Editing an antibody against a bacterial monooxygenase

The target is antibiotic biosynthesis monooxygenase from a Rhodospirillaceae bacterium: MYVAINRFKIILGRENDFEKIWHGRDIHLDKVPGFIEFHLLKSKNNAKHALYTSQSTWISEDDFSNWTKSDSFRQAHKGADRHSDIYLGHPKFEGFEVIM

The starting antibody Fv, numbered sequentially along each chain, is: VH: EVQLQQSGPELVQPGASVKISCKTSGYEKTVNFRHWVKQSHGKSLEWIGGIVLAVGVASYKQSFKDKATLTVDKSSSTAYMELNSLTSEDSAVYYCATLSSEYWGQGTLVTVSA VL: DILLTQSPAILSVSPGERVSFSCRASQSVFFLLHWFQQRINGSPRLLIEYAQFPVSGIPSRFSGSGSGTDFTLTINSVESEDIADYYCQQTLEDPLTFGSGTKLEIK

Co-folded model of the target and the binder:
Amino acid sequence: MYVAINRFKIILGRENDFEKIWHGRDIHLDKVPGFIEFHLLKSKNNAKHALYTSQSTWISEDDFSNWTKSDSFRQAHKGADRHSDIYLGHPKFEGFEVIM
Amino acid sequence: EVQLQQSGPELVQPGASVKISCKTSGYEKTVNFRHWVKQSHGKSLEWIGGIVLAVGVASYKQSFKDKATLTVDKSSSTAYMELNSLTSEDSAVYYCATLSSEYWGQGTLVTVSA
Amino acid sequence: DILLTQSPAILSVSPGERVSFSCRASQSVFFLLHWFQQRINGSPRLLIEYAQFPVSGIPSRFSGSGSGTDFTLTINSVESEDIADYYCQQTLEDPLTFGSGTKLEIK
Repeated sequence: MYVAINRFKIILGRENDFEKIWHGRDIHLDKVPGFIEFHLLKSKNNAKHALYTSQSTWISEDDFSNWTKSDSFRQAHKGADRHSDIYLGHPKFEGFEVIM
Repeated sequence: EVQLQQSGPELVQPGASVKISCKTSGYEKTVNFRHWVKQSHGKSLEWIGGIVLAVGVASYKQSFKDKATLTVDKSSSTAYMELNSLTSEDSAVYYCATLSSEYWGQGTLVTVSA
Repeated sequence: DILLTQSPAILSVSPGERVSFSCRASQSVFFLLHWFQQRINGSPRLLIEYAQFPVSGIPSRFSGSGSGTDFTLTINSVESEDIADYYCQQTLEDPLTFGSGTKLEIK
């Protein structure tokens, strides 16, 4: 079982705008082979930014990797510059094997 | 279409400072982030840092923290990079680019005379 | 810092040939690898984002593949306007880093 996360640093005061993007986004992950679940997580703000984490869980790393090569992935990641006004840089990605 | 227009070439003496501008123009309304990239003659591209235009928050590669200062003029949608204490090693073309790097400025040649 | 190693340094091919550019990362960058073209006296031009997705306006002869540490840019049938330097870039972590580049020459 594999977990993929992206950490987003958001400009303070723009939290609602970020959350609206995700609530309005059609992720279409429920139809992707090997997809298990998705959560958008919010951390406590610090003095410099708001922090969010998207978390997706997959049967295997290969299933996640196949998704990143799909049209589904392309559609989910289109137009990065279109929303650049709320982000403090690139999202930070990490992948994890579930061991327990 | 988004266009990034940079200020013109600079010929300067060692120890001086320069301030390079990067102005957004065109149809796109919300291109809010600028990367800055150095390219020495015949060499690869080196990321310097980035800045968010709306709030003026900057981040830097560690080796550039004492060399470069990134600022913005929000009213004109212009990002700036100031390079201080120039040496011949700072002679390069400097680019600005958008967050996704889909749009690049034309580059600004900085030449530090020996 | 994540080191990106491009090979070979120079590719010399005839028009119409298929050519491949290699980029290897010092650690996994997953899918966060991008390809750029830079013609002489030109600015870098984004070709491929997220390892395999051509950006709008890029000729169909360009394609990308790979994940993890090994990535390939391919030109299916080289044209004279493809004479340029080609760079890979990772966006997994700061500082963002570029490869050393591969120069494409036409015989």

All structures and outcomes here are computed predictions, and none has been tested experimentally.

Is predicted binding worse or better with light F53->H? Result: better. In CDR-L2, the phenylalanine lies against target T68, K69, S70, F73 and R74. Histidine keeps the last four contacts and hydrogen bonds to the T68 backbone, although light P54 loses its backbone bond to R74. A compact, polar ring probably suits this partly polar surface. The edited design becomes the reference, which later steps build on and are compared with.

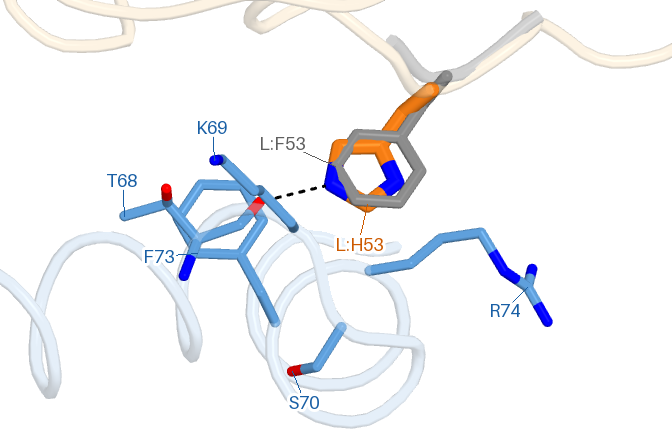
Light F53->H beside target T68, K69, S70, F73 and R74, with the old side chain gray, the new one orange and the target's residues blue. Throughout, dashed lines are the polar contacts of just the one model drawn; the text counts only contacts that most of the models share.

Does heavy H35->F + heavy S100->G + light F30->H improve predicted affinity over the reference? Result: no, it is about equal. Heavy F35 cannot make histidine's hydrogen bond to target H90. Heavy G100 bonds to target D81 through its backbone, as heavy E102 now does, and light H30 still rests on target F93. Losses and gains may cancel, and the reference stays.

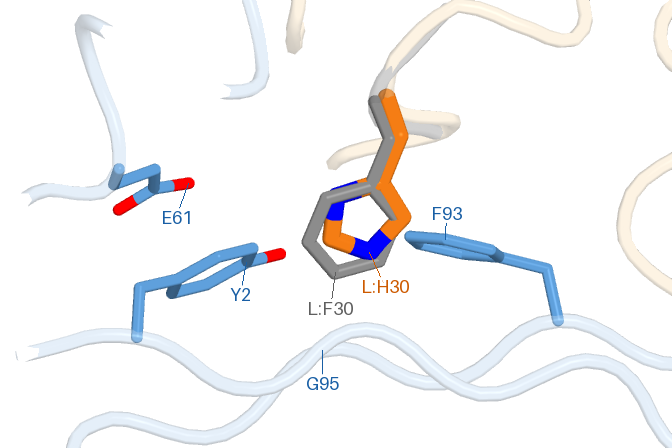
Light F30->H near target Y2, E61, F93 and G95.

Quick check on heavy V31->I: predicted gain, loss or wash? Result: a wash. This CDR-H1 valine only grazes target S84. Isoleucine reaches target D81, and heavy E28 gains a salt bridge with target R82, but the added contacts bring no clear benefit. The edit is dropped.

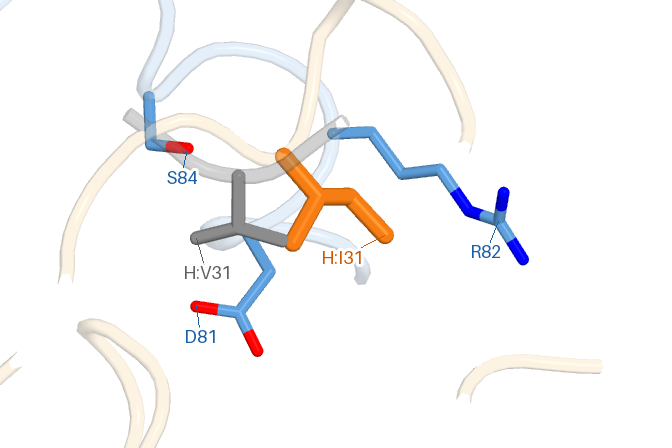
Heavy V31->I near target D81, R82 and S84.

Good or bad for predicted binding: heavy L99->H + light Y50->R + light T91->I? Result: very bad, and the complex cannot be modelled reliably. In the reference, heavy L99 in CDR-H3 lies against target G89 and H90, light Y50 against target F73, and light T91 against H90. Replacing a leucine and an aromatic ring with more polar side chains may spoil two patches at once, but individual blame is unclear.

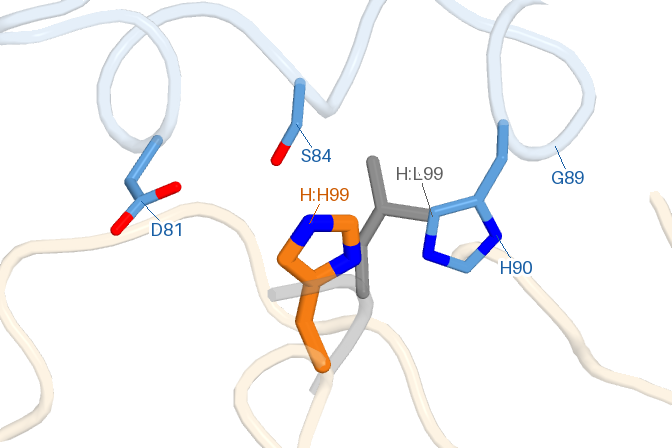
Heavy L99->H near target D81, S84, G89 and H90.

Does modelled binding get worse or better with light H53->Y? Result: worse. Tyrosine hydrogen bonds to the backbone of target T68, K69 and S70, but gives up packing on S70 and F73. More hydrogen bonds need not mean a better design. Since histidine also beats phenylalanine, the smaller ring may simply fit best, and it stays.

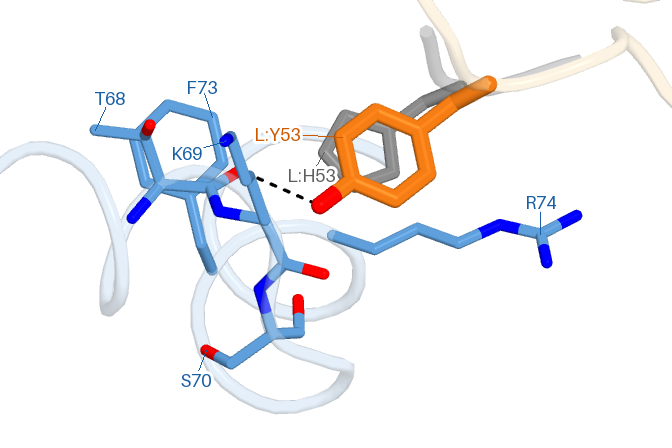
Light H53->Y beside target T68, K69, S70, F73 and R74.

Should heavy L99->V + light H53->E + light L92->F give higher affinity than the reference? Result: no, predicted affinity is far poorer, and no dependable binding arrangement emerges. Valine shortens the side chain that meets target G89 and H90, glutamate removes the ring beside target F73, and phenylalanine adds bulk against target F93. Any of these could be responsible.

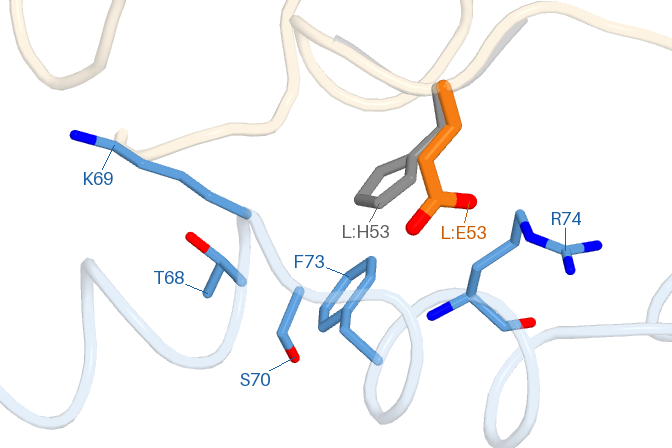
Light H53->E laid onto the earlier design's pose, beside target T68, K69, S70, F73 and R74.

Is heavy F33->L + light F30->I + light L92->F a predicted gain, loss or wash? Result: a large loss. Heavy L33 still meets target G89 and light I30 still meets target F93, but light F92 hardly reaches F93. Light F31 also loses F93, and heavy H35 loses its bond to target H90. The cluster around F93 seems to depend on shape as well as hydrophobicity, though no single edit can be blamed.

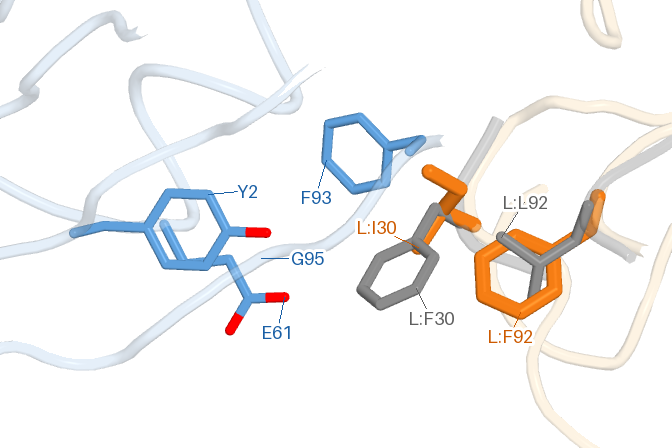
Light F30->I + light L92->F near target Y2, E61, F93 and G95.

Is light T91->I alone good or bad for modelled binding? Result: neither. This CDR-L3 threonine touches target H90, while isoleucine makes no lasting target contact, so the contact looks dispensable. That points toward heavy L99->H or light Y50->R in the earlier triple edit. The reference stays.

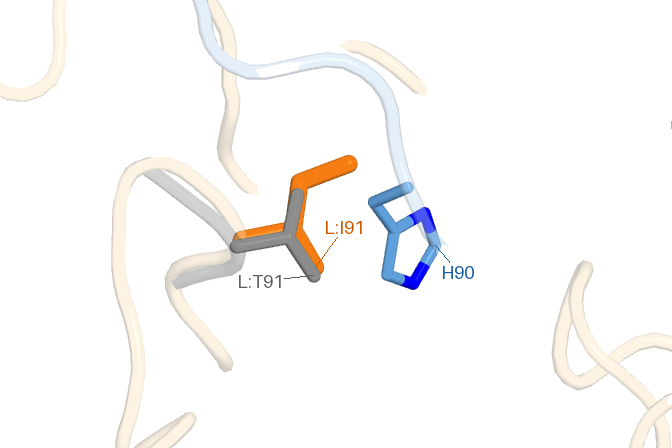
Light T91->I beside target H90.

Is binding expected to be worse or better with heavy H35->L + light L32->W + light H53->E? Result: far worse, with the antibody's placement left uncertain. The edits remove a hydrogen bond partner for target H90, put a much larger side chain beside target F93, and replace the ring near target F73. Both designs with light E53 fare badly despite the positive target K69 and R74 nearby, but each carries other edits too.

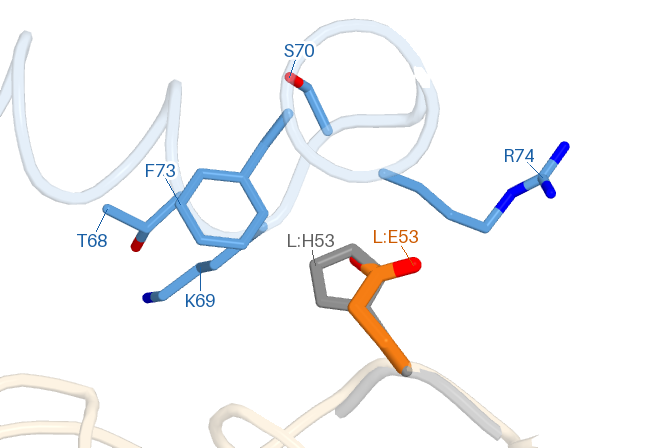
Light H53->E laid onto the earlier design's pose, with target T68, K69, S70, F73 and R74.

Does heavy F33->R + heavy L99->Y + light L96->I beat the reference on predicted affinity? Result: no, it is far poorer. Heavy R33 keeps target G89, bonds to its backbone and adds Y87. Heavy Y99 trades target G89 for A80 and S84, keeps H90, and moves its backbone bond from H90 to D81. Light I96 sits more firmly on target H90 and heavy V57 reaches target L88, while heavy H35 loses its H90 bond. These contacts do not explain the drop, though partly burying arginine's charge could be costly.

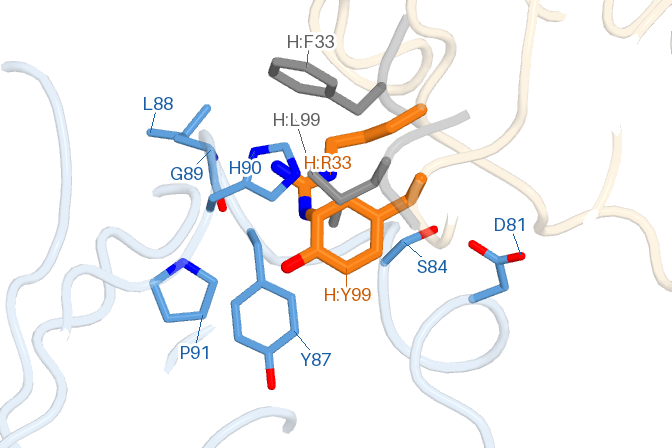
Heavy L99->Y + heavy F33->R near target D81, S84 and Y87 through P91.

Predicted gain, loss or wash for heavy N32->G + light Y50->H + light D94->A? Result: a large loss, without a trustworthy model of the complex. Glycine removes a side chain that packs on target S84 and D85 and bonds to the D85 backbone. Histidine shrinks the ring on target F73, and alanine cannot form the salt bridge with target K92. Three separate sites change, so their costs cannot be untangled.

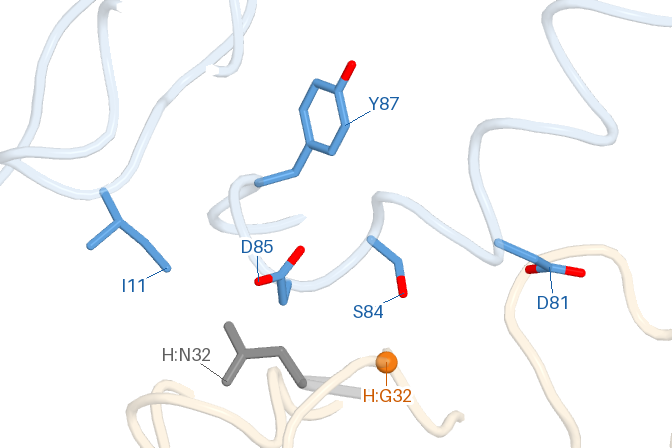
Heavy N32->G near target I11, D81, S84, D85 and Y87.

Good or bad for computed binding: heavy L99->Y + light F31->Y + light Q52->V? Result: good. Heavy Y99 again spans target A80, S84 and H90, with a backbone bond to D81. Light Y31 preserves phenylalanine's contacts with target F64, T68, F73 and F93. Light V52 still rests on target K69, without glutamine's bond to its backbone. Broader packing by heavy Y99 may help, but it is never tried alone. Its presence here does cast suspicion on its earlier companions, heavy R33 and light I96. All three edits enter the reference.

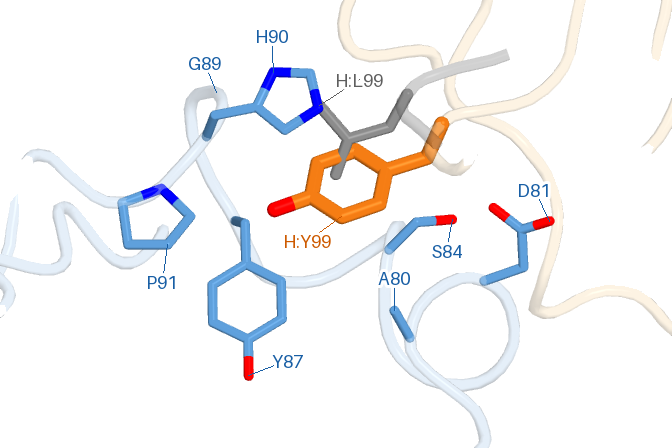
Heavy L99->Y near target A80, D81, S84, Y87, G89, H90 and P91.

Is predicted binding worse or better with heavy K29->P + heavy T30->S + light L96->S? Result: better. Heavy K29 has no stable target contact, whereas proline nestles against target R82, H83 and D85 and bonds to S84 through its backbone. It may also stiffen CDR-H1. Heavy S30 keeps its backbone bond to S84 but lets go of R82, and light S96 leaves target H90.

Elsewhere, heavy N32 bonds to the target D85 backbone and heavy Y99 reaches target Y87. Heavy H35, V55 and T98 lose contacts with target H90, I11 and D81 respectively, and light E49 comes near the like-charged D81. The gain belongs to the three edits together, and all are carried forward.

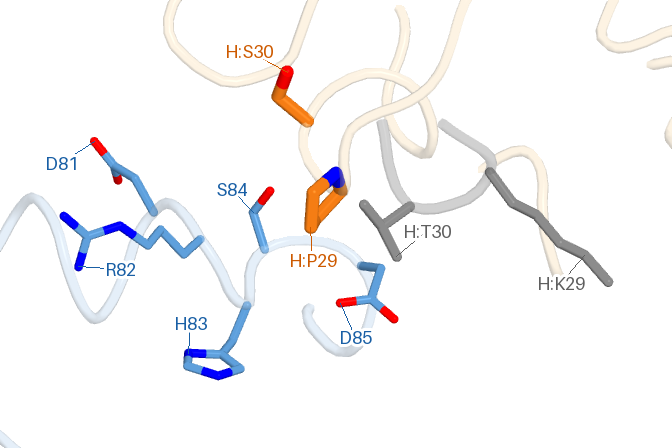
Heavy T30->S + heavy K29->P beside target D81 through D85, with the old binder laid onto the new pose.

Does light F30->H alone raise predicted affinity above the reference? Result: no, it is about equal. Both rings lie against target F93, suggesting that this CDR-L1 position tolerates some polarity. Phenylalanine stays.

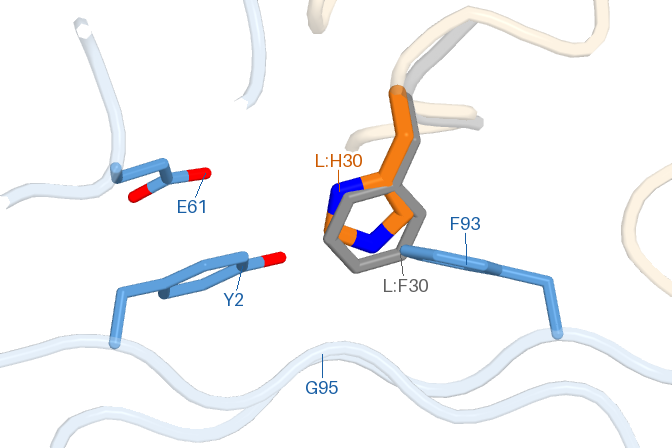
Light F30->H with target Y2, E61, F93 and G95.

Quick check on heavy F33->Y: modelled gain, loss or wash? Result: a wash. Tyrosine keeps target G89 and adds H90. Heavy S100 gains a bond to target D81, while heavy N32 loses its bond to the target D85 backbone. The changes may offset each other, and the edit is dropped.

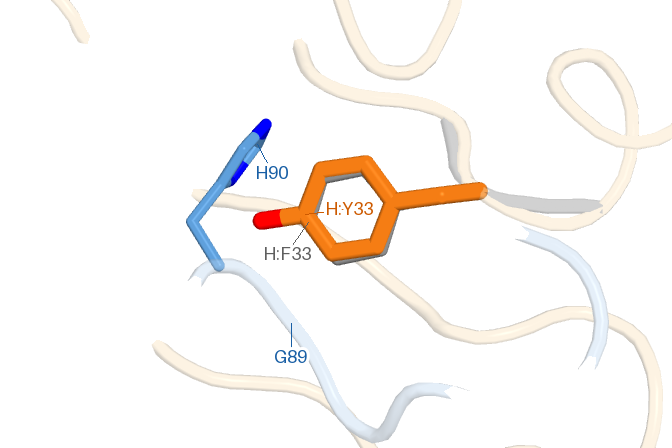
Heavy F33->Y beside target G89 and H90.

The best design carries heavy K29->P + T30->S + L99->Y and light F31->Y + Q52->V + F53->H + L96->S. It is predicted to bind far better than the start, with a confidently modelled interface.

Its sequence is: VH: EVQLQQSGPELVQPGASVKISCKTSGYEPSVNFRHWVKQSHGKSLEWIGGIVLAVGVASYKQSFKDKATLTVDKSSSTAYMELNSLTSEDSAVYYCATYSSEYWGQGTLVTVSA VL: DILLTQSPAILSVSPGERVSFSCRASQSVFYLLHWFQQRINGSPRLLIEYAVHPVSGIPSRFSGSGSGTDFTLTINSVESEDIADYYCQQTLEDPSTFGSGTKLEIK

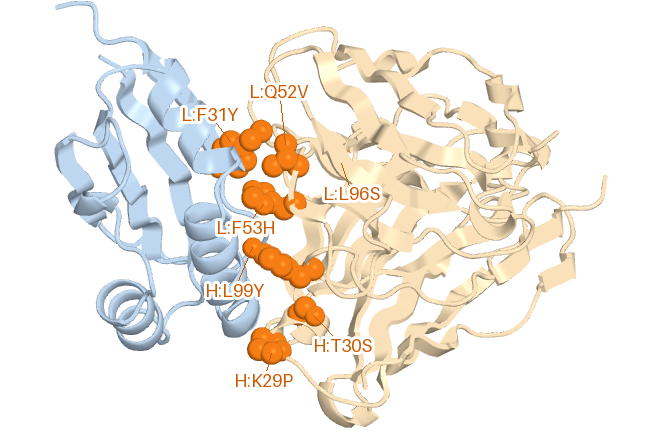
The whole final complex, with the target pale blue, the binder pale orange and the side chains that differ from the start as orange spheres.

For this target, the predictions favor aromatic and hydrophobic packing around F64, F73 and F93, supplied by rings at light 30, 31 and 50 and leucines at light 32 and 92. At light 53 they favor histidine, which packs and bonds to the target T68 backbone, over phenylalanine or tyrosine. This is the only gain traced to one edit. Light D94 supplies a negative partner for target K92.

On the heavy chain, the favored design sets proline 29, serine 30 and asparagine 32 against target R82 through D85, using backbone hydrogen bonds. It places an aromatic ring at heavy 33 on target G89, and tyrosine at heavy 99 across target S84, Y87 and H90.

The predictions argue against combinations that add bulk at light 32 or 92, put charge at heavy 33 or light 50 or 53, replace heavy 99 with valine or histidine, or strip the side chains from heavy 32 and light 94. These warnings all come from grouped edits, so each is tentative.